# Nanobody mutations against a Paenibacillus DUF5071 protein

A helical proline, flanked by leucines and acidic side chains, lay in the middle of the site on the target, a DUF5071 domain-containing protein from Paenibacillus. The starting nanobody met this surface with both its CDR loops and its framework. All structures and binding effects described here were computed, not measured.

Target sequence: MNLRGYLPKDKMDLEGVAHLKTLSSNELIPLIPDLIEWLQDINWPVASELSKLLMPMEDELIPHIKEIVNSNDSQWKYCILSNLVRNFTTRNKVRLKDELMRLSNNPNNEDIKEEIDNLAKEILNSMD

Starting binder: EVQLVESGGGLVQAGGSLRLSCVASGITSLSEYMAWYRQPPGNERDWVATIKGGRTYYADSVKGRFTVSRDNAKNTLYLQMNSLEPEDTATYYCWDVDFRIWGQGTLVTVSS

A model of the two together, with the target as the first chain:
Amino acid sequence: MNLRGYLPKDKMDLEGVAHLKTLSSNELIPLIPDLIEWLQDINWPVASELSKLLMPMEDELIPHIKEIVNSNDSQWKYCILSNLVRNFTTRNKVRLKDELMRLSNNPNNEDIKEEIDNLAKEILNSMD
Amino acid sequence: EVQLVESGGGLVQAGGSLRLSCVASGITSLSEYMAWYRQPPGNERDWVATIKGGRTYYADSVKGRFTVSRDNAKNTLYLQMNSLEPEDTATYYCWDVDFRIWGQGTLVTVSS
């Protein structure tokens, strides 16, 4: 089975996520662009389990997280910040400091509605 | 059988540029999902870049300096490396994500 066959079939596919756990880091890393799309809604059952699977790959996640937090998708930002970035090491939180400060200081209306500014501030304060 | 062969490595001074090639054989077209990895001497393989169709993704350490591209007519994946630093010294591998196949690698040495 090629690696794309391991991707979740839908937002409910917890068995698919269990199969992903059998893959090595080298196999998971190229899949991050597809896997991180399943974190678009924190309420999707797969989002929590995929977040746990991705957590050991903090360094490789950072470029993708930067793209997402610069997008217009506030629900995606919330899930990424809440399930991943909040749990990062301080070293890797610092790598996102400029993005977190922008979200805290210059949120758009949808970001405010989704409390992105408050979450970004919480993460910034945890870096102290 | 699908085979990947990297080339274009060599010795370059810091600040210089190299273009790596990865030629695929045994297929009619490159897989949509390809990646570059590198293995510094005495270390594990590190992810460098991914191309998925027309979208590209880069490790933070190379973003802005490296560019991945493809030429489907030649079944070739490229890695353009600019502003090279001694820390970029490594054996570079292309990786076909769909077929789970590595190339043999090409050595890049960046001297200060």
């Amino acid at each position: 089975m090629n690696l794309r066959g391991y991707l979740p079939k839908d937002k409910m596919d917890l068995e698919g996520v269990a199969h992903l756990k059998t893959l090595s880091s080298n196999e998971l890393i190229p899949l991050i662009p597809d896997l991180i799309e399943w974190l678009q809604d924190i309420n999707w059952p797969v989002a929590s389990e995929l977040s746990k699977l991705l957590m050991p790959m903090e360094d490789e996640l950072i470029p993708h997280i930067k793209e997402i937090v610069n997008s217009n998708d506030s629900q995606w930002k919330y899930c990424i910040l809440s399930n991943l970035v909040r749990n990062f090491t301080t070293r890797n939180k610092v790598r996102l400091k400029d993005e977190l400060m922008r979200l805290s200081n210059n949120p758009n209306n949808e970001d405010i509605k989704e409390e992105i500014d408050n979450l970004a501030k919480e993460i910034l304060n945890s870096m102290d | 059988e699908v085979q990947l062969v990297e080339s274009g490595g060599g010795l370059v001074q810091a600040g210089g540029s190299l273009r790596l090639s990865c030629v695929a054989s045994g297929i009619t077209s490159l897989s949509e999902y390809m990646a570059w990895y590198r293995q510094p001497p005495g270390n594990e393989r590190d992810w460098v870049a991914t191309i998925k169709g027309g979208r590209t993704y880069y490790a933070d350490s190379v973003k802005g300096r490296f560019t991945v591209s493809r030429d489907n007519a030649k079944n070739t994946l490229y890695l353009q490396m600019n502003s090279l630093e001694p820390e970029d010294t490594a054996t570079y591998y292309c990786w076909d994500v769909d077929f789970r196949i590595w190339g043999q690698g090409t050595l890049v040495t960046v001297s200060s």

## Trial 1

Tyr57Gln changed a CDR2 ring resting on target Pro33 and His64, and Val97Arg a CDR3 residue against target Leu3 and Pro30. The variant was dropped, with far weaker predicted binding. It could not be placed reliably, perhaps because polar side chains suited these largely nonpolar contacts poorly.

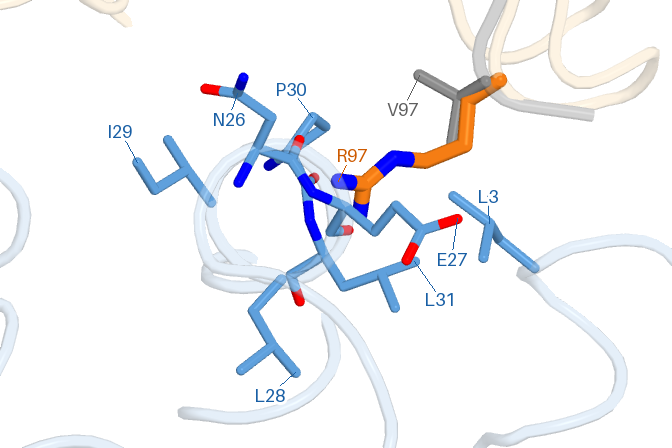
Val97Arg overlaid on the earlier pose, with the old side chain gray, the new one orange, and target residues including Leu3 and Pro30 blue. Only one of the repeated predictions is pictured each time, with dashes for its possible hydrogen bonds; a bond that most other predictions lack is treated as absent in the text.

## Trial 2

Glu32Gln altered a CDR1 residue grazing target Arg4, while Lys52Tyr replaced CDR2's salt bridge partner for target Asp34. With both, the binder was expected to bind far less avidly. No dependable pose emerged; losing the charge pair may have contributed.

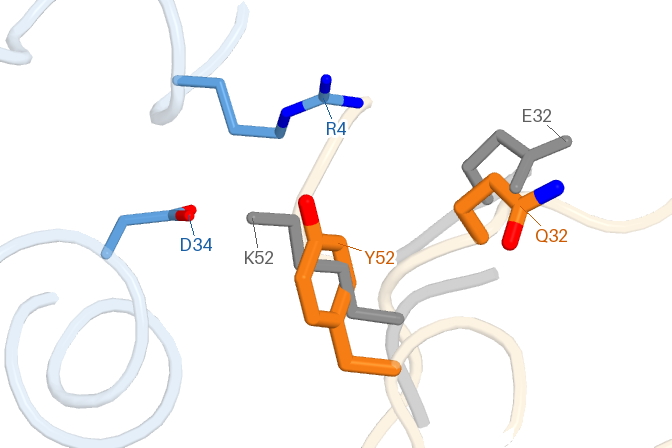
Lys52Tyr and Glu32Gln beside target Arg4 and Asp34.

## Trial 3

Arg55His changed a CDR2 residue without a lasting target contact, and Tyr57Val the ring on target Pro33 and His64. Under this pair, computed affinity fell sharply. The binding geometry was uncertain, but valine was plausibly too short to cover the same patch.

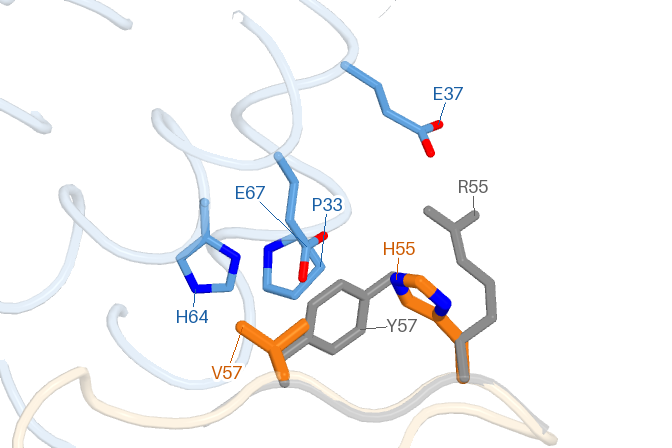
Tyr57Val and Arg55His overlaid on the earlier pose, near target Pro33, Glu37 and His64.

## Trial 4

Tyr33Thr replaced a CDR1 ring that touched target Arg4 and Leu31 and hydrogen-bonded to Asp34. Lys52Arg changed the lysine paired with that aspartate. The variant showed no clear predicted gain or loss and was not kept. Thr33 touched target Pro30, while Arg52 kept the salt bridge and reached target Pro33, though near the like-charged Arg4. Gains and losses may have cancelled.

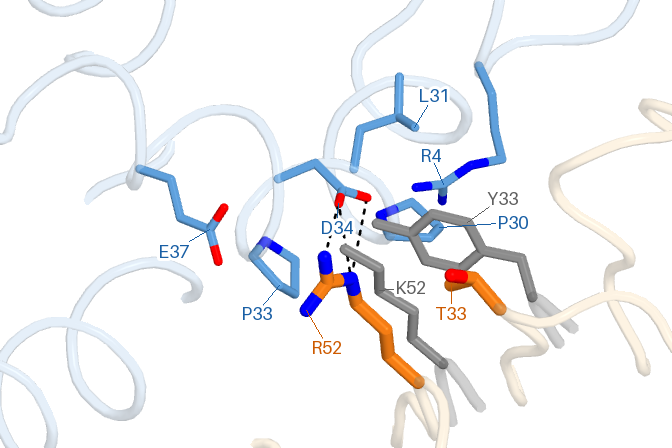
Tyr33Thr and Lys52Arg among target Arg4, Pro30, Pro33 and Asp34.

## Trial 5

Tyr57Lys replaced the ring on target Pro33 and His64; Arg100His changed a CDR3 residue lying against target Leu3 and salt-bridging Glu27. With these, the binder was predicted to hold far less tightly. The complex was poorly defined, possibly because flexible, charged lysine could not stand in for a flat ring.

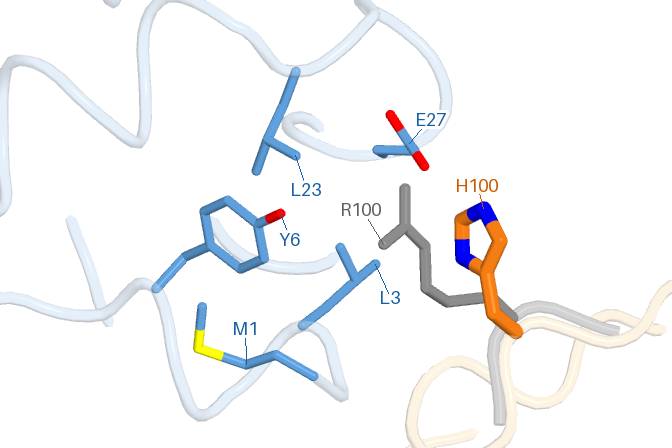
Arg100His overlaid on the earlier pose, near target Leu3 and Glu27.

## Trial 6

Tyr57Val again changed the contact with target Pro33 and His64, now alongside Ala59Leu, where CDR2 brushed target Pro63. Modelled affinity went down steeply. No trustworthy pose was found, and the valine shared with trial 3 was the likelier cause.

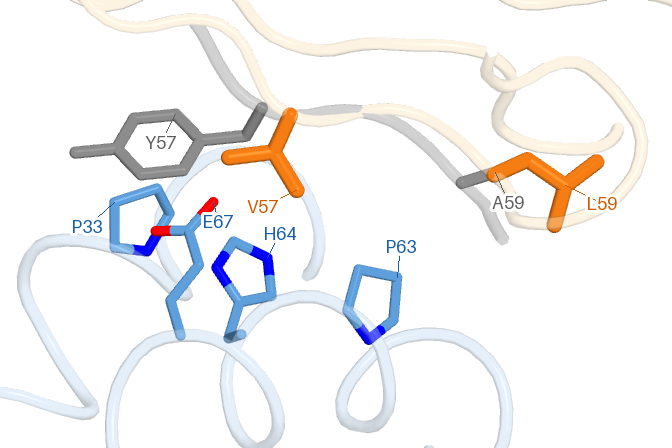
Tyr57Val and Ala59Leu near target Pro33, Pro63 and His64.

## Trial 7

Tyr33His changed the ring against target Arg4, Leu31 and Asp34, and Arg100Glu reversed the charge paired with target Glu27. This variant was predicted to bind much worse and was discarded. Its placement was unreliable, but glutamate would probably have repelled target Glu27.

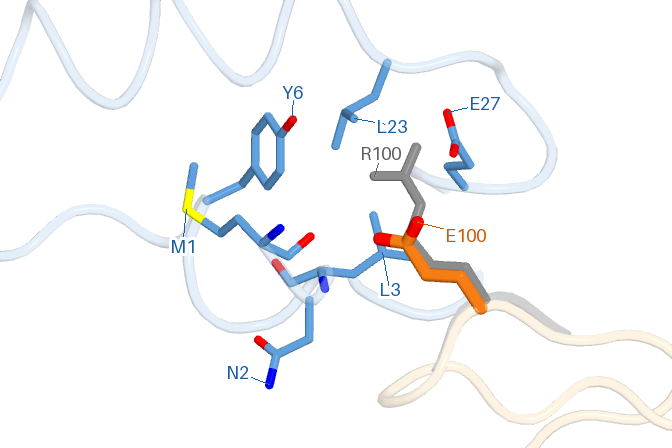
Arg100Glu overlaid on the earlier pose, beside target Leu3 and Glu27.

## Trial 8

Tyr33Lys and Tyr57Trp replaced the rings at target Arg4, Leu31 and Asp34 and at target Pro33 and His64, respectively. With both, expected binding was far weaker. No clear pose formed. Lysine may have been repelled by target Arg4, or tryptophan may have been too bulky at position 57.

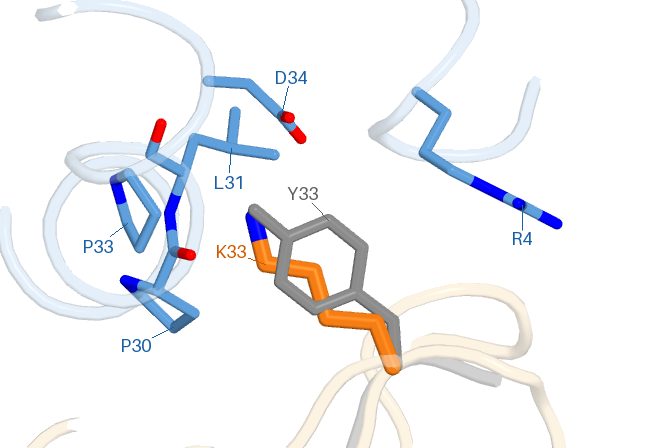
Tyr33Lys overlaid on the earlier pose, near target Arg4, Leu31 and Asp34.

## Trial 9

Glu32Asp shortened the acid grazing target Arg4, and Arg100Tyr replaced the arginine on target Leu3 and Glu27. Under these mutations, predicted affinity dropped heavily. Tyrosine could not form the salt bridge, but without a credible pose the cause remained open.

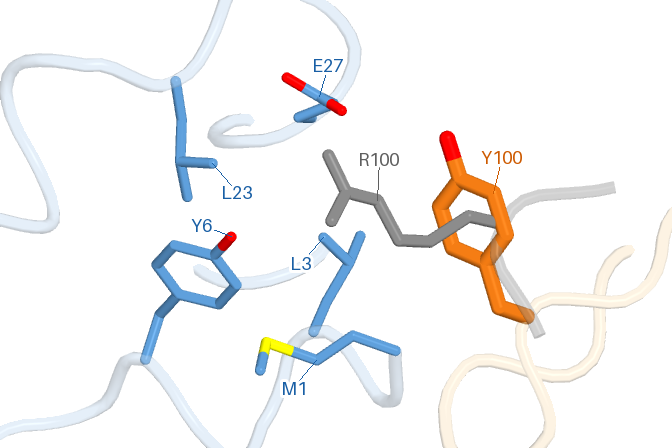
Arg100Tyr near target Met1, Leu3 and Glu27.

## Trial 10

Lys52Arg changed the partner of target Asp34, and Tyr57Phe took the hydroxyl off the ring on target Pro33 and His64. The variant was a keeper: predicted to bind better, it replaced the starting binder as the best design so far.

Both new residues preserved the old contacts, while binder Tyr37 and Asp98 lost their packing against target Pro30 and Arg4, respectively. The contacts did not explain the gain, though they suggested that the hydroxyl was dispensable.

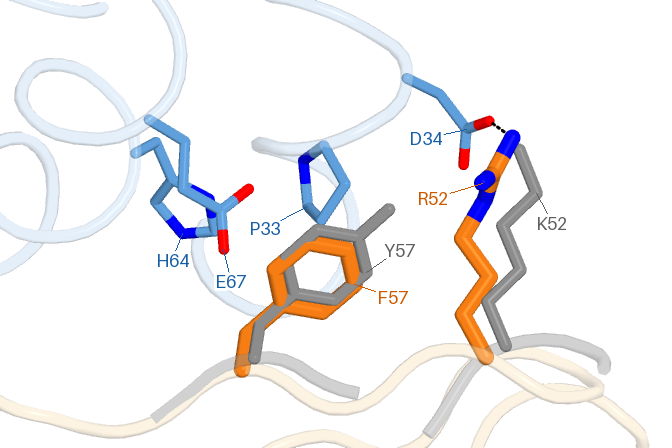
Tyr57Phe and Lys52Arg with target Pro33, Asp34 and His64.

## Trial 11

Tyr33Arg replaced the ring on target Arg4, Leu31 and Asp34, and Tyr58Thr a CDR2 residue skimming target Pro63. With these, the binder was expected to bind much less avidly than the trial 10 design. Its position was unresolved; as with lysine, a positive charge at position 33 may have opposed target Arg4.

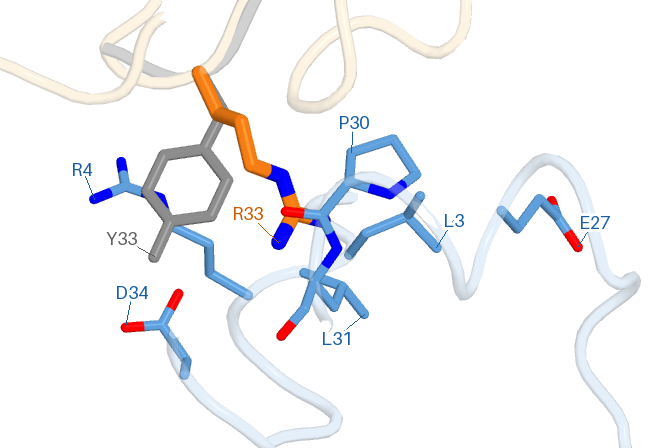
Tyr33Arg overlaid on the earlier pose, near target Arg4, Leu31 and Asp34.

## Trial 12

Glu32Trp replaced an acid that by now formed a salt bridge with target Arg4, and Val97Ile enlarged the residue on target Leu3 and Pro30. Computed affinity plunged. No convincing pose emerged, leaving the lost charge and crowding as possible causes.

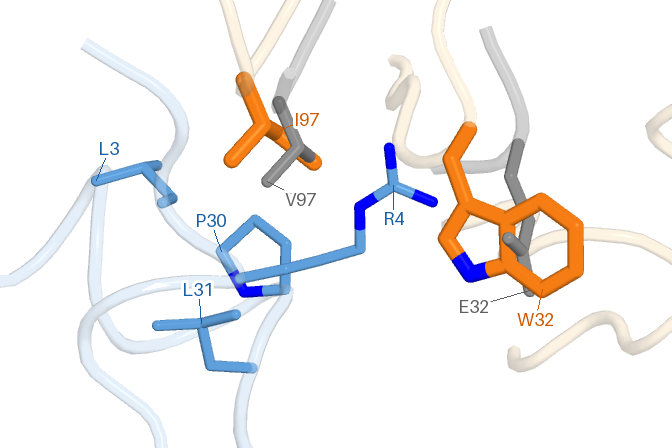
Val97Ile and Glu32Trp near target Leu3, Arg4 and Pro30.

## Trial 13

Glu32Asp shortened the acid paired with target Arg4, and Tyr33Trp enlarged the ring on target Arg4, Leu31 and Asp34. The variant was predicted to bind far better and became the best design so far.

Asp32 retained the salt bridge. Trp33 gave up the hydrogen bond to target Asp34 but lay against Arg4, Leu7 and Leu31. Binder Asp98 gained a backbone-to-backbone hydrogen bond with target Leu3 and packing on Arg4. Meanwhile, binder Arg52 came near the like-charged target Arg4, and binder Trp102 left target Asn26. The broad indole may have covered the leucines better, though neither mutation was tested alone.

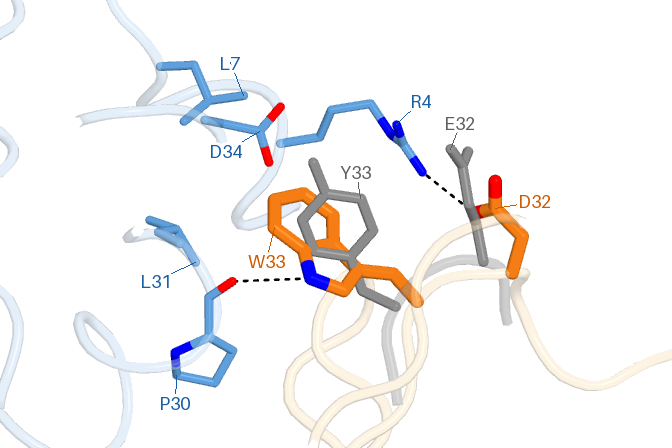
Tyr33Trp and Glu32Asp with target Arg4, Leu7, Leu31 and Asp34.

## Trial 14

Arg52Gln neutralized the residue bridging to target Asp34 near Arg4, and Val97Ile enlarged the one on target Pro30. With both, modelled binding was much weaker. Gln52 hydrogen-bonded to target Asp34, whose salt bridge passed to binder Arg55. Ile97 touched target Leu3 and Pro30, but binder Thr50 lost that proline and binder Asp98 its backbone bond. The extra bulk may have shifted the fit.

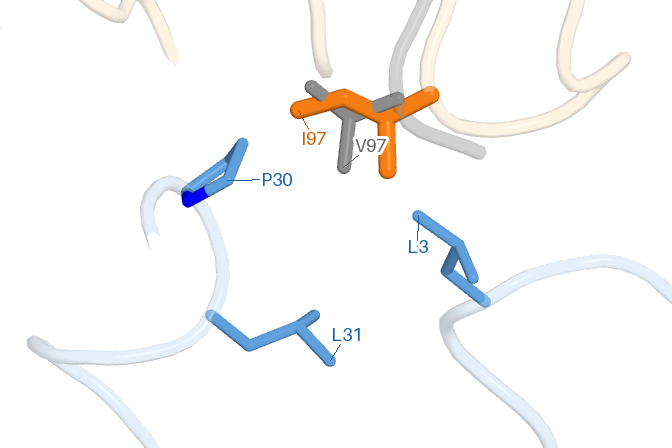
Val97Ile beside target Leu3, Pro30 and Leu31.

## Trial 15

Arg55Phe changed a residue just reaching target Glu67, and Arg100Lys the one on target Leu3 and Glu27. Under this pair, expected affinity fell greatly. Lys100 kept both contacts, and Phe55 found no stable partner. Binder Lys63 gained a salt bridge to target Glu67, but the same Thr50 and Asp98 contacts disappeared as in trial 14, perhaps reflecting poorer seating.

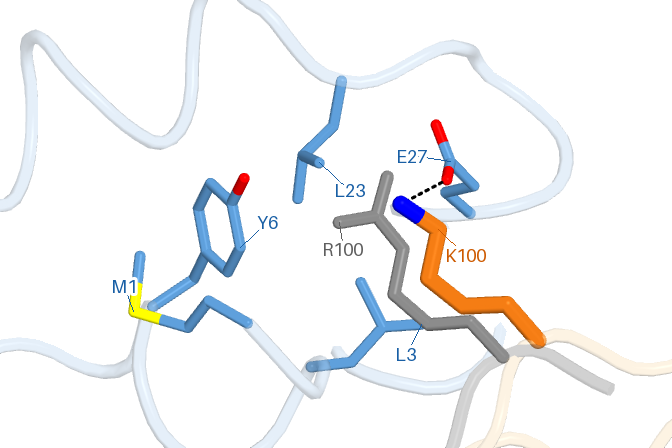
Arg100Lys near target Leu3 and Glu27.

## Trial 16

Arg52Asn shortened and neutralized the residue paired with target Asp34 near Arg4; Phe99Met changed a CDR3 residue brushing target Asn2. The variant had better predicted binding and was kept as the best design so far.

Asn52 only grazed target Arg4 and Asp34, and Met99 made no lasting contact. Binder Lys63 bridged to target Glu67, while binder Asp98 lost its backbone bond. Relief of repulsion from target Arg4 may have helped, although glutamine also removed that charge in trial 14, where Val97Ile could have masked a benefit.

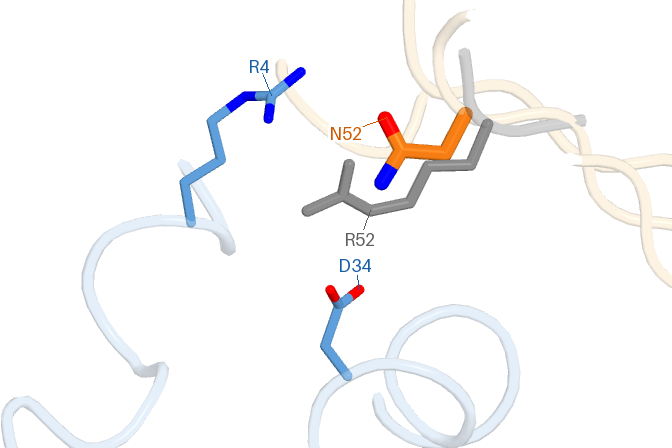
Arg52Asn beside target Arg4 and Asp34.

## Trial 17

Asn52Leu changed the light contact with target Arg4 and Asp34, and Asp98Trp replaced a CDR3 acid salt-bridged to that arginine. With these, the binder was predicted to bind far less avidly. It had no reliable pose; hydrophobic side chains probably suited this charged patch badly.

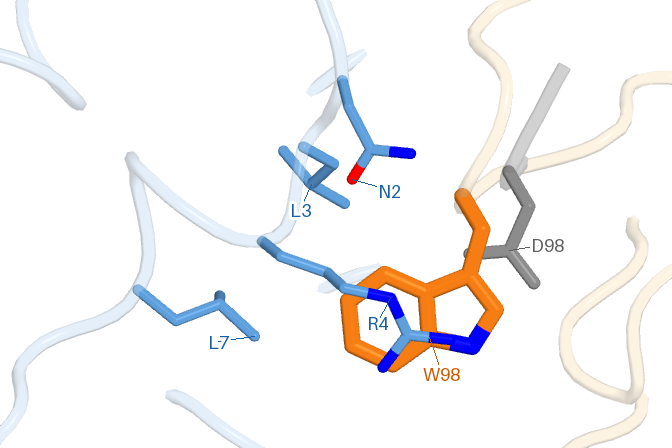
Asp98Trp near target Leu3, Arg4 and Leu7.

## Trial 18

Trp33Phe shrank the ring on target Arg4, Pro30 and Leu31. Arg100Tyr replaced the arginine contacting target Leu3, Glu27 and the Met1 backbone. Computed affinity held roughly steady, and neither mutation was kept.

Phe33 preserved the ring's contacts. Tyr100 lay against target Met1, Leu3 and Glu27, hydrogen-bonding to the last. Binder Trp95 gained target Leu3 and Pro30, binder Thr50 lost that proline, and binder Asn52 hydrogen-bonded to target Arg4. The new contacts may have offset the missing salt bridge in this background, unlike that of trial 9.

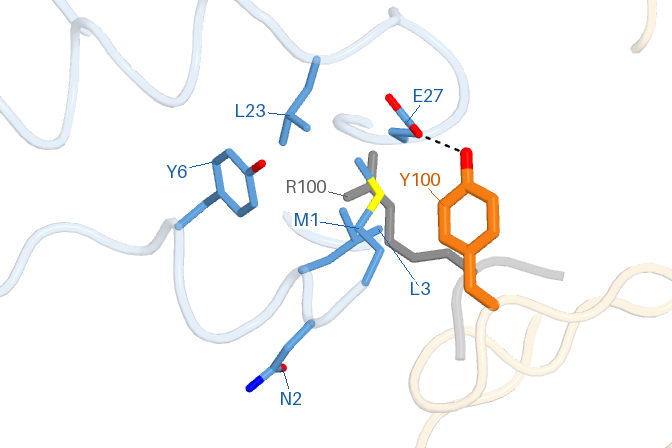
Arg100Tyr with target Met1, Leu3 and Glu27.

## The best design and what the target wanted

The trial 16 design was best overall, with far stronger predicted binding than the start. It carried Glu32Asp, Tyr33Trp, Lys52Asn (by way of arginine), Tyr57Phe and Phe99Met.

Final binder: EVQLVESGGGLVQAGGSLRLSCVASGITSLSDWMAWYRQPPGNERDWVATINGGRTFYADSVKGRFTVSRDNAKNTLYLQMNSLEPEDTATYYCWDVDMRIWGQGTLVTVSS

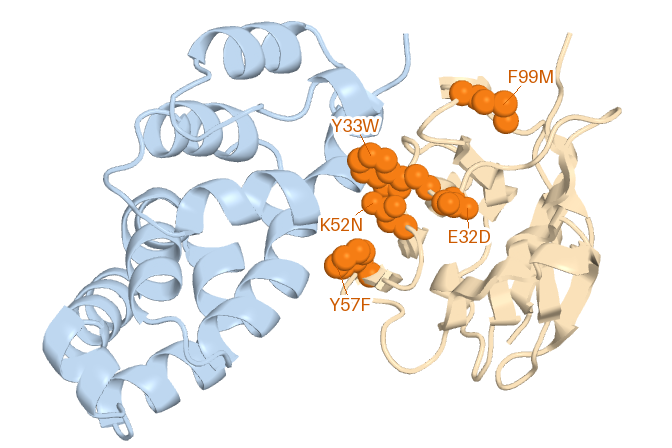
The whole final complex, with the target pale blue, the binder pale orange and side chains differing from the start as orange spheres.

Mutations came in pairs, so individual preferences remained inferences. The predictions favored a nonpolar core on the binder: tryptophan or phenylalanine at 33 against target Arg4, Pro30 and Leu31, phenylalanine at 57 on target Pro33 and His64, and compact valine at 97 on target Leu3 and Pro30.

Around that core, they favored acids at binder positions 32 and 98 near target Arg4, small polar asparagine at 52, and arginine at 100 for target Glu27, with tyrosine tolerated there in one background. Binder Arg55 ended up paired with target Asp34 and Glu37. The framework supplied packing through Tyr37, Trp47 and Trp102 and salt bridges through Asp60 and Lys63, none of which was varied.

The predictions disfavored binders carrying a positive charge or histidine at 33, a nonaromatic residue or tryptophan at 57, a larger residue at 97, or bulky hydrophobic groups at 32, 52, 55 or 98.